Client: The target is ribosome hibernation promoting factor from Bacteroidota: MNVKLNVRSVNFDADRKLINFIQERLNKLTHFFDRIIEADVYLKVDNNHEIENKTVEIRLMIPGNDLFAKKTAKNFEAATDEVTEALRRQAKKRKEKVWGVQ

The starting antibody Fv is: VH: EVQLVESGGGLVKPGGSLRLSCAASGFTFGGAQMHWVRQTPEKRLEWVATITSLDGDTYFPDSVKGRFTISRDNAKNSLYLQMNSLRAEDTAVYYCARLINTYNTNYYNQMGVWGQGTTVTVSS VL: DIVMTQTPLSLSVTPGQPASISCKSSQRLLDPLGNTVLNWYLQKPGQSPQLLIYYASNRYSGVPDRFSGSGSGTDFTLKISRVEAEDVGVYYCMQTLEEPYTFGGGTKVEIK

The two are predicted to dock like this:
């Protein structure tokens, strides 16, 4: 099941391999959320000479509210893994607090 | 002002080689996915090569795969097409281009710009 | 490969009258993000192609509002509500859903 993505890249053309990687990682989140409406993905490269200058922001839209995570790493794949893990942890905390909704 | 200027076209015999260059200005070249597209004498357009911005991955149609190589030098804002084992059917006007990017909803990255072209003629 | 078929091959239009160009693809041009990846270009005489419409219906910057694109799935249309002299040239549709990227064969628009 594919999570609906809205992708925005800033100052670079994202390639198909990167978008597919992000899609695959977000699709795995459907194991931890009953319903994902869509995800807004924001990709940025900072020109500040730092090694870790690739930022991924994801706003995950679920019933009731949106979840958000933002991570910076040396490549977008690593940042995506960090963001999806952060979102997974938020899902776990939400389920523990919301009885009868799973 | 965004510009793409091709050079290096000319007359070459079948089996020969030619290297095309494209000078880019007016946008962040290093972040751009770049393409070569050719137009045959019959005015048909054919995509020839792509090079990605992040990893420099390259893609080609079967008609040129193994004969053509695309490369870039981001420090010089330059794109290149190395054409080997040329055939009569490679005769065309060759354009350097930045095309609309698939999987991109970022309004600021949507750019459809072509150079003025350089003519390659492969003839005995 | 995705085959792109344009009709008509040529079109002779009285100035001020509408024009319509069809492009059909051999498969759906819908990407996983929900975008219809079909673009329209105009090549004026002696010039390189210039982008008119991207993602089937979005006018590129600087393109007059007399140009419009429509369609989804496999059937696409470019319309010019009122043809002007500067609209003369060859129109191409293009898909960038998957490699090899492919173009329609072109539609030549002339003023009669």
């Amino acid at each position: 099941m594919n999570v609906k993505l809205n992708v925005r890249s800033v100052n670079f053309d994202a390639d198909r391999k990167l978008i597919n990687f992000i899609q695959e990682r977000l699709n795995k989140l459907t194991h931890f959320f009953d319903r994902i409406i869509e995800a807004d993905v924001y990709l940025k490269v900072d020109n500040n000479h730092e090694i870790e200058n690739k930022t991924v922001e994801i706003r995950l839209m679920i019933p009731g509210n949106d979840l958000f995570a933002k991570k910076t790493a040396k490549n977008f794949e690593a940042a995506t893994d960090e963001v999806t893990e952060a979102l997974r942890r938020q899902a776990k905390k939400r389920k523990e607090k919301v009885w009868g909704v799973q | 002002e965004v510009q793409l200027v091709e050079s290096g076209g000319g007359l070459v015999k079948p089996g020969g080689s030619l290297r095309l260059s494209c000078a880019a200005s007016g946008f962040t070249f290093g972040g751009a996915q770049m393409h070569w597209v050719r137009q045959t004498p019959e005015k048909r357009l054919e995509w020839v090569a792509t090079i990605t911005s992040l990893d420099g991955d390259t893609y080609f149609p079967d008609s040129v795969k193994g004969r053509f190589t695309i490369s870039r030098d981001n420090a010089k804002n330059s794109l290149y097409l190395q054409m080997n084992s040329l055939r009569a059917e490679d005769t065309a006007v060759y354009y350097c281009a930045r095309l609309i990017n698939t999987y991109n909803t970022n309004y600021y990255n949507q750019m459809g710009v072509w150079g003025q072209g350089t003519t390659v003629t492969v003839s005995s | 490969d995705i085959v792109m078929t344009q009709t008509p091959l040529s079109l002779s239009v009285t100035p001020g009258q509408p024009a319509s160009i069809s492009c059909k693809s051999s498969q759906r041009l819908l990407d996983p993000l929900g975008n219809t990846v079909l673009n329209w270009y105009l090549q004026k005489p002696g010039q390189s192609p210039q982008l008119l419409i991207y993602y089937a219906s979005n006018r590129y910057s600087g393109v007059p509002d007399r140009f419009s694109g429509s369609g989804s799935g496999t059937d696409f249309t470019l319309k010019i509500s009122r043809v002007e002299a500067e609209d003369v040239g060859v129109y191409y549709c293009m898909q960038t859903l998957e490699e090899p990227y492919t173009f329609g064969g072109g539609t030549k628009v002339e003023i009669k």

Consultant: Every structure and outcome here comes from computation, not from a laboratory measurement.

Client: Numbering each chain sequentially, is heavy-chain Gln33→Ile + Asn109→Glu good or bad for binding?

Consultant: Good, by prediction, and it becomes the running best. Ile33 keeps the backbone hydrogen bond to target Asp13 and adds packing against target Asp15, while position 109 loses its hydrogen bond to target Ser9. Isoleucine's branched side chain may fit more snugly, but neither substitution can take sole credit.

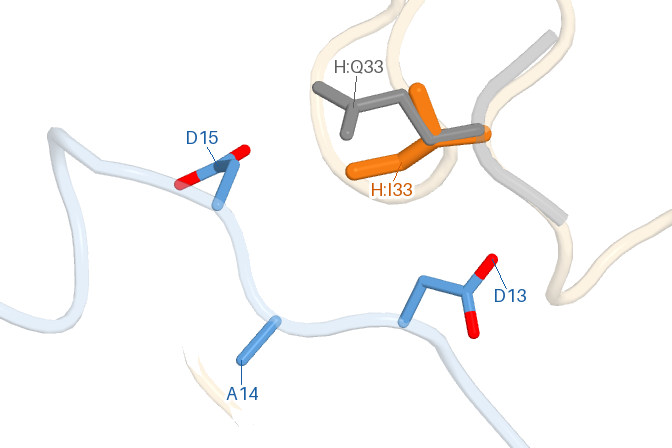
Heavy-chain Gln33→Ile, with the old side chain gray, the new one orange, and target Asp13, Ala14 and Asp15 blue. Here and below, any dashes link polar atoms that lie close in one sampled model; the text counts only contacts that most of the models share.

Client: With heavy-chain Asn106→Thr, would the binder hold on more firmly?

Consultant: No, less firmly in the model, so Asn106 stays. Either residue rests against target Arg8, but heavy-chain Asn101 loses its hydrogen bond to target Ala14, and heavy-chain Leu54 leaves target Leu18. The cost seems indirect.

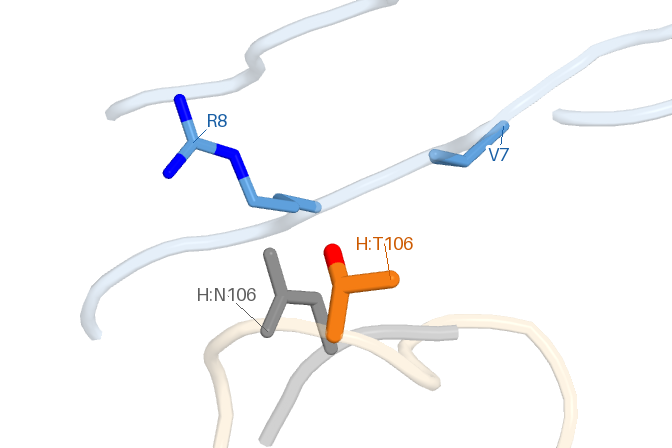
Heavy-chain Asn106→Thr beside target Val7 and Arg8.

Client: Is the light-chain Pro32→Phe variant predicted to be the better binder?

Consultant: No, predicted comparable, and it is not kept. Phenylalanine reaches target Ile19 from CDR-L1, where proline has no lasting contact, but heavy-chain Thr52 loses touch with target Asp15. The changes may cancel.

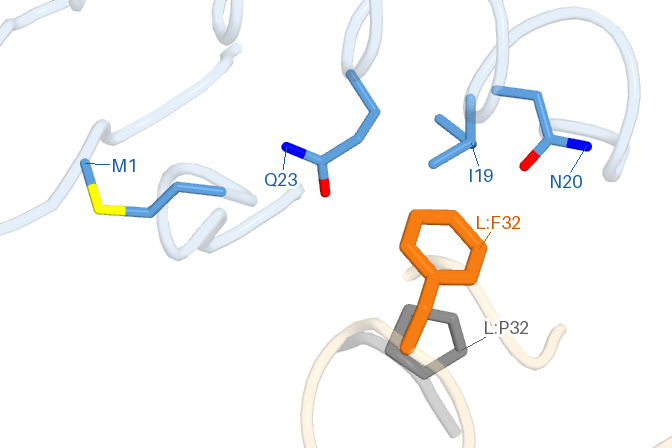
Light-chain Pro32→Phe near target Ile19, Asn20 and Gln23.

Client: How does heavy-chain Tyr103→Arg + Tyr108→Trp affect recognition?

Consultant: Predicted recognition suffers, so both CDR-H3 tyrosines stay. Tyr103 lies against target Ala14, Asp15, Arg16 and Ile19, and Tyr108 against target Arg8. The new arginine only grazes Arg8, tryptophan finds no steady partner, and the binder shifts. Lost aromatic packing is a plausible cause.

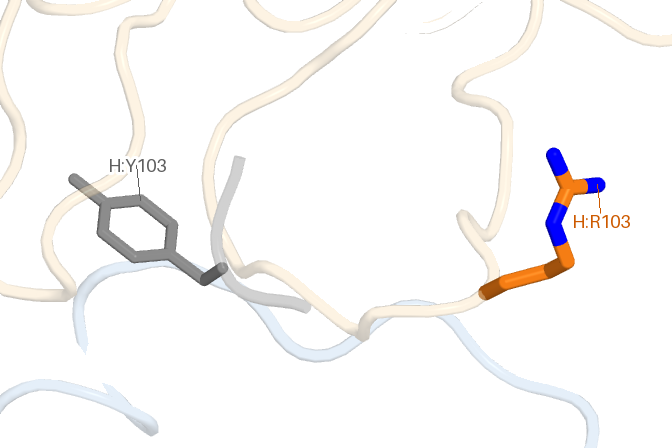
Heavy-chain Tyr103→Arg, with the old binder laid onto the new pose and no target residue close enough to draw.

Client: Good or bad for binding: heavy-chain Ser53→Gly + Tyr107→Trp?

Consultant: Bad, by a large predicted margin, and both are dropped. Glycine lacks the hydroxyl that Ser53 offers the backbone of target Asp13. Trp107 gains contact with target Val10 and Asn11, but the binder moves and heavy-chain Asp55 loses its salt bridge to target Lys17. Either substitution could be responsible.

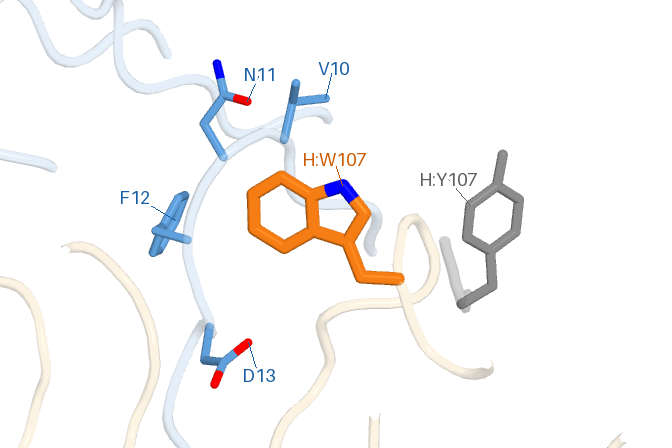
Heavy-chain Tyr107→Trp near target Val10 and Asn11, with the old binder laid onto the new pose.

Client: Would heavy-chain Arg98→Lys + light-chain Leu33→Thr give a firmer hold?

Consultant: No, a weaker one is expected, so neither is kept. Lysine retains the charge but not arginine's salt bridge to target Asp13, perhaps for lack of reach. Light-chain Leu33 touches target Leu5 and Val7, whereas the smaller, more polar threonine keeps only Leu5. The pose also shifts.

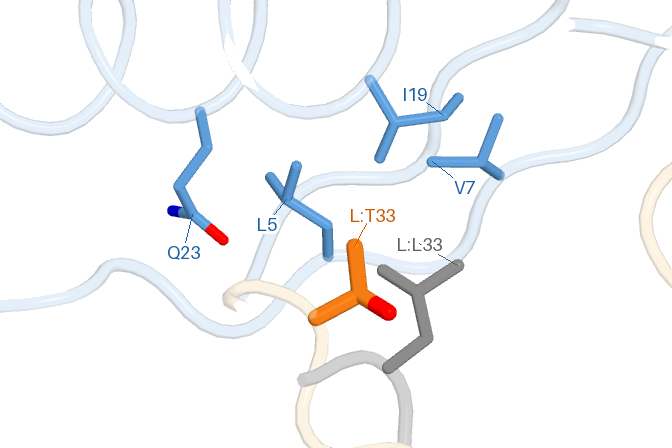
Light-chain Leu33→Thr near target Leu5, Val7 and Ile19.

Client: Is heavy-chain Thr28→Asn predicted to bind better?

Consultant: Yes, predicted better, and it joins the running best. Threonine in CDR-H1 only brushes target Asn11, while asparagine hydrogen-bonds to its backbone. With no other contact changing, the amide's longer reach is the likely reason.

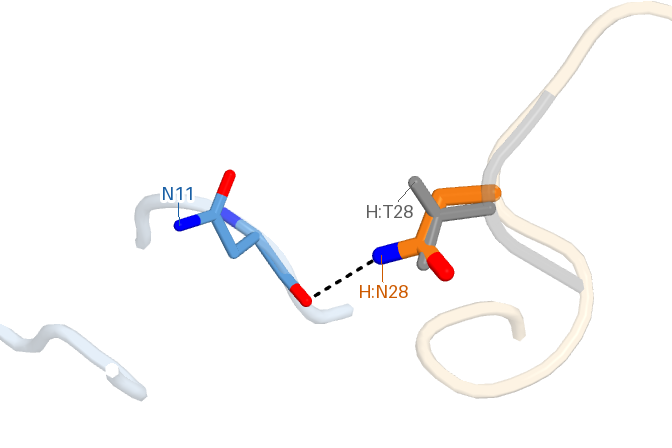
Heavy-chain Thr28→Asn beside target Asn11.

Client: Help me understand what heavy-chain Ile33→Gln + Glu109→Thr does to recognition.

Consultant: Recognition suffers in the model, so the running best stands. Gln33 hydrogen-bonds to target Asp15, but both it and heavy-chain Tyr103 stop packing there. Position 109 loses a faint contact with target Ser9. Packing may matter more than the added bond, though these two positions again change together.

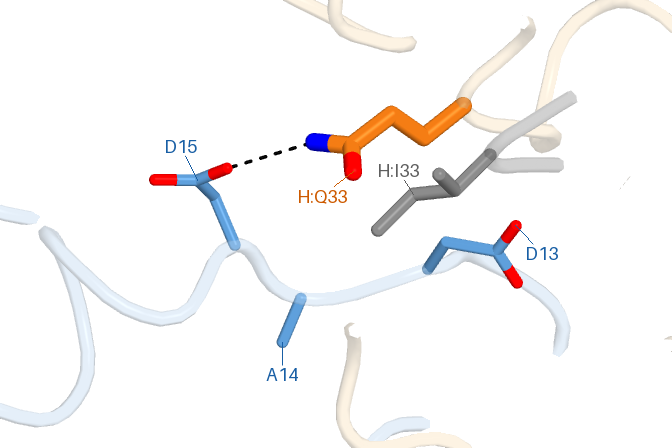
Heavy-chain Ile33→Gln beside target Asp13, Ala14 and Asp15.

Client: Is heavy-chain Ile33→Asp + Thr105→Val good or bad for binding?

Consultant: Very bad, by prediction, and it is discarded. The binder cannot be placed reliably, so its new contacts are unknown. Aspartate might be repelled by target Asp13 and Asp15, and valine lacks the hydroxyl that bonds to target Val7's backbone. This step cannot separate the two.

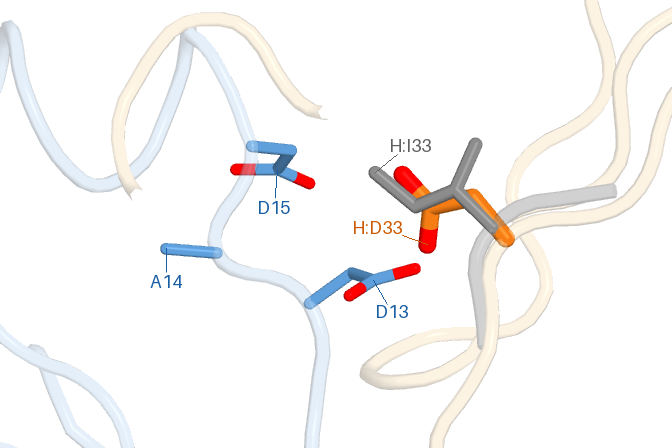
Heavy-chain Ile33→Asp with target Asp13, Ala14 and Asp15.

Client: Would the binder grip more firmly with heavy-chain Gly31→Ser?

Consultant: No, less firmly, as modelled, so glycine stays. Serine keeps the backbone pairing with target Asp13, touches target Phe12 and bonds to target Asn11's backbone. However, heavy-chain Asn28 loses its own bond there, suggesting that the two compete.

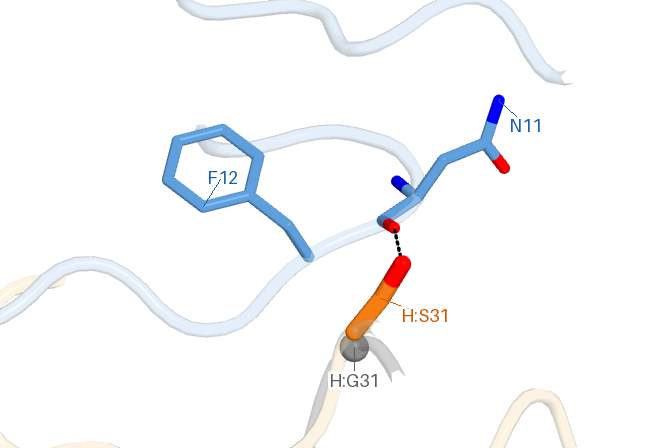
Heavy-chain Gly31→Ser beside target Asn11 and Phe12.

Client: Is the heavy-chain Ile33→Tyr variant predicted to be better?

Consultant: No, predicted far worse, so Ile33 remains. Tyrosine keeps the contacts with target Asp13 and Asp15 and adds a bond to target Arg16's backbone. But the binder shifts, and heavy-chain Asn101 loses target Asp13 and Ala14. The ring is probably too bulky.

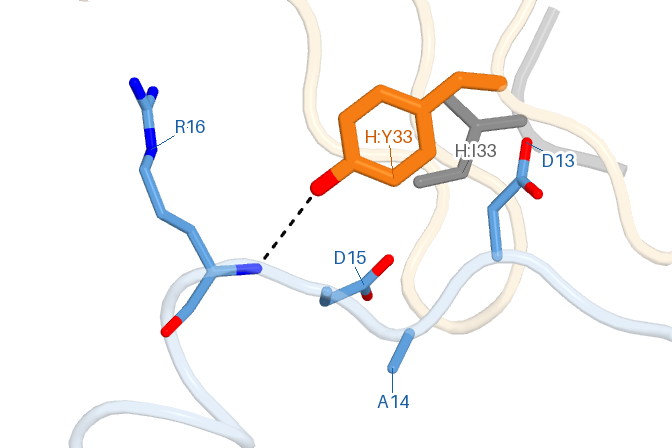
Heavy-chain Ile33→Tyr near target Asp13, Asp15 and Arg16.

Client: What happens to recognition with heavy-chain Asp57→Arg + Asn104→Asp?

Consultant: It is predicted to suffer greatly, and neither carries forward. Position 57 loses its salt bridge to target Lys17, position 104 trades a hydrogen bond to target Ser9 for a negative charge near target Asp13, and the pose changes. Both new charges look mismatched.

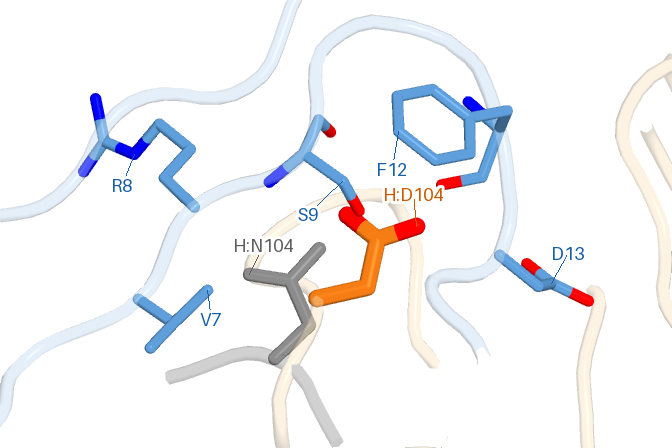
Heavy-chain Asn104→Asp near target Ser9, Phe12 and Asp13.

Client: Good or bad for binding: heavy-chain Asp57→Tyr?

Consultant: Bad, with a large predicted loss, so Asp57 stays. Tyrosine leans against target Lys17 but cannot pair with its charge, and heavy-chain Asp55 loses its bridge to that lysine too. This part of CDR-H2 appears to need its negative charge.

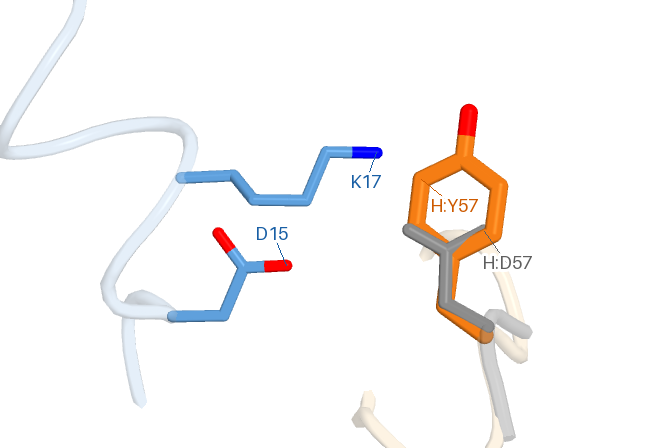
Heavy-chain Asp57→Tyr beside target Asp15 and Lys17.

Client: Would heavy-chain Arg98→Ser make the hold firmer?

Consultant: No, the expected hold is far weaker, and Arg98 is retained. No dependable arrangement emerges for the complex. Short, neutral serine cannot reproduce the salt bridge to target Asp13, which suggests that this bridge is an anchor.

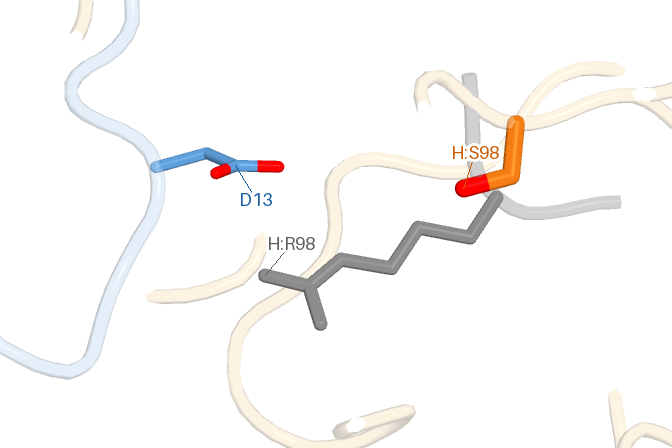
Heavy-chain Arg98→Ser with target Asp13.

Client: Is heavy-chain Asn28→Thr + Asp55→Gly predicted to make a better binder?

Consultant: No, predicted far worse, so both are set aside. Threonine gives up the bond to target Asn11, and glycine the salt bridge to target Lys17. Removing a like charge near target Glu77 apparently does not compensate. The earlier step supports Asn28's value, but Asp55's share is unresolved.

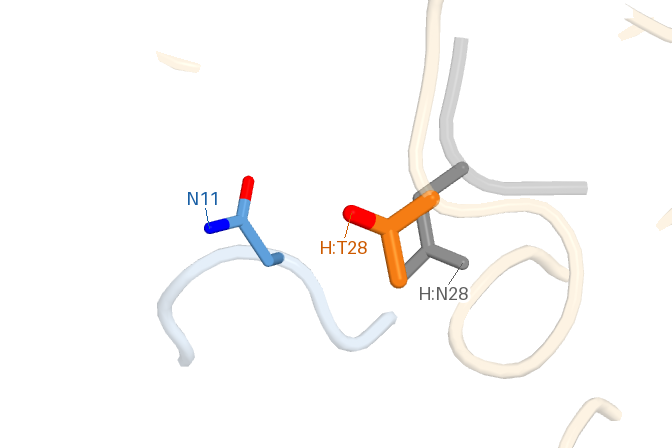
Heavy-chain Asn28→Thr beside target Asn11.

Client: How does recognition respond to heavy-chain Ile33→Pro?

Consultant: Computed recognition suffers badly, leaving the running best unchanged. The model finds no trustworthy placement. Proline has no backbone amide hydrogen and restricts loop shape, so it may disrupt the backbone bond that Ile33 makes to target Asp13.

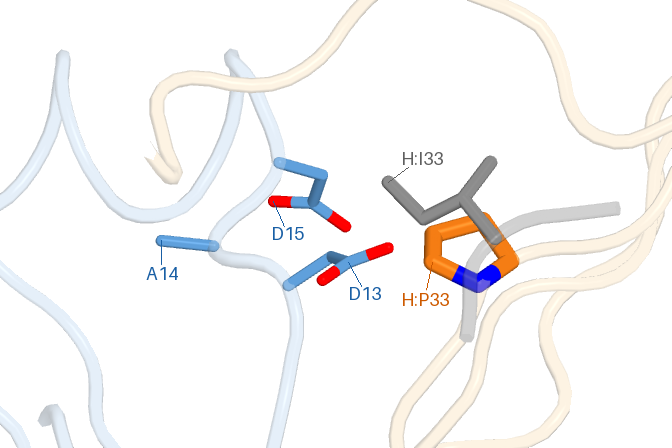
Heavy-chain Ile33→Pro with target Asp13, Ala14 and Asp15.

Client: Is heavy-chain Thr105→Ile good or bad for binding?

Consultant: Good, by prediction, and it enters the running best. Threonine's hydrogen bonds to target Val7 give way to backbone pairing with target Ser9 and nonpolar contact with target Val10. Heavy-chain Tyr103 also pairs with Ser9, leaving target Asp15 and Arg16, while heavy-chain Asn104 bonds to target Phe12 and Asp13. CDR-H3 seems to settle into a better alignment along the target's strand.

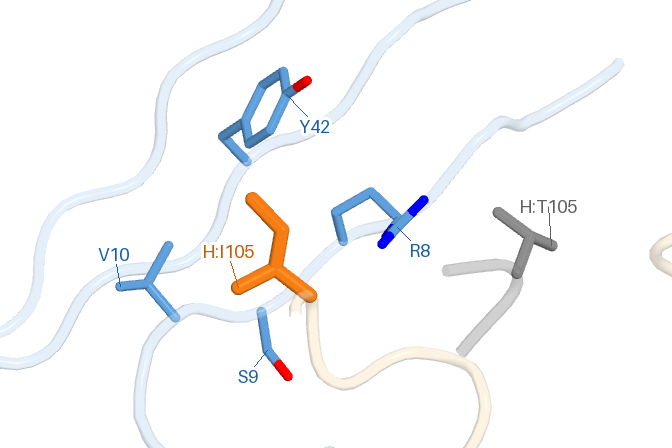
Heavy-chain Thr105→Ile near target Arg8, Ser9 and Val10, with the old binder laid onto the new pose.

Client: With heavy-chain Asp55→Glu + Thr102→Ser, would it hold more firmly?

Consultant: No, less firmly in the prediction, so neither is adopted. Glutamate loses the bridge to target Lys17 yet stays near the negative target Glu77. Position 102 skims target Arg8 either way. The acid's length may matter, although the substitutions are not tested separately.

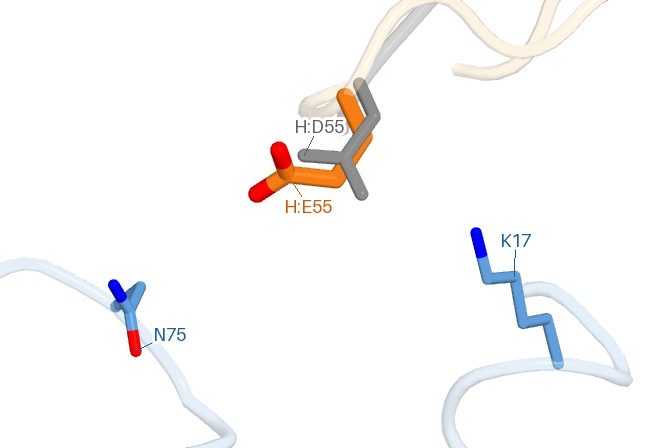
Heavy-chain Asp55→Glu near target Lys17 and Asn75.

Client: Which design is best overall?

Consultant: The one carrying heavy-chain Thr28→Asn + Gln33→Ile + Thr105→Ile + Asn109→Glu. It is predicted to bind far better than the start, with a confidently modelled interface. Its sequence is: VH: EVQLVESGGGLVKPGGSLRLSCAASGFNFGGAIMHWVRQTPEKRLEWVATITSLDGDTYFPDSVKGRFTISRDNAKNSLYLQMNSLRAEDTAVYYCARLINTYNINYYEQMGVWGQGTTVTVSS VL: DIVMTQTPLSLSVTPGQPASISCKSSQRLLDPLGNTVLNWYLQKPGQSPQLLIYYASNRYSGVPDRFSGSGSGTDFTLKISRVEAEDVGVYYCMQTLEEPYTFGGGTKVEIK

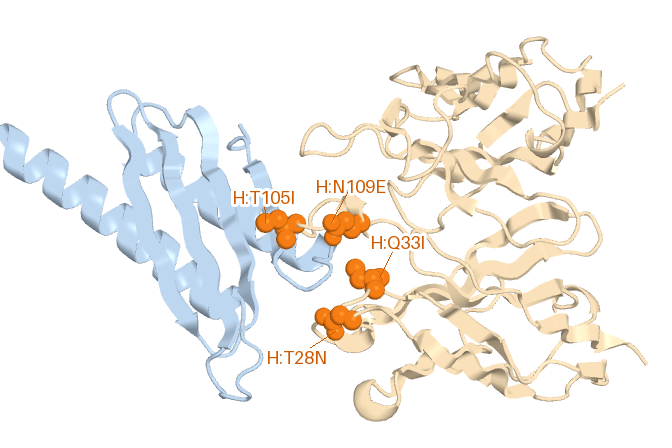
The whole final complex, with the target pale blue, the binder pale orange and side chains that differ from the start as orange spheres.

Client: What does this target want from a binder?

Consultant: The predictions favor surrounding the target's Asp13 loop. Heavy-chain Arg98 supplies the opposite charge, while heavy-chain Ser53, Asn101, Asn104 and Gln110 add hydrogen bonds, as do the backbones of heavy-chain Gly31 and Ile33. A medium-sized nonpolar side chain seems to suit position 33, and heavy-chain Asn28 provides an amide for target Asn11.

Around that loop, they favor short acids at heavy-chain 55 and 57 for target Lys17, and isoleucine at heavy-chain 105 against target Val10. Heavy-chain Leu54 covers target Phe12 and Phe76, heavy-chain Tyr103 and light-chain Leu33 meet target Ile19, and light-chain Glu99 pairs with target Arg16, though none of these four is varied alone.

On the heavy chain, the predictions argue against tyrosine or proline at 33, serine at 31, losing the charge at 57 or 98, and probably any acid facing target Asp13. They also favor judging each new contact by what it displaces.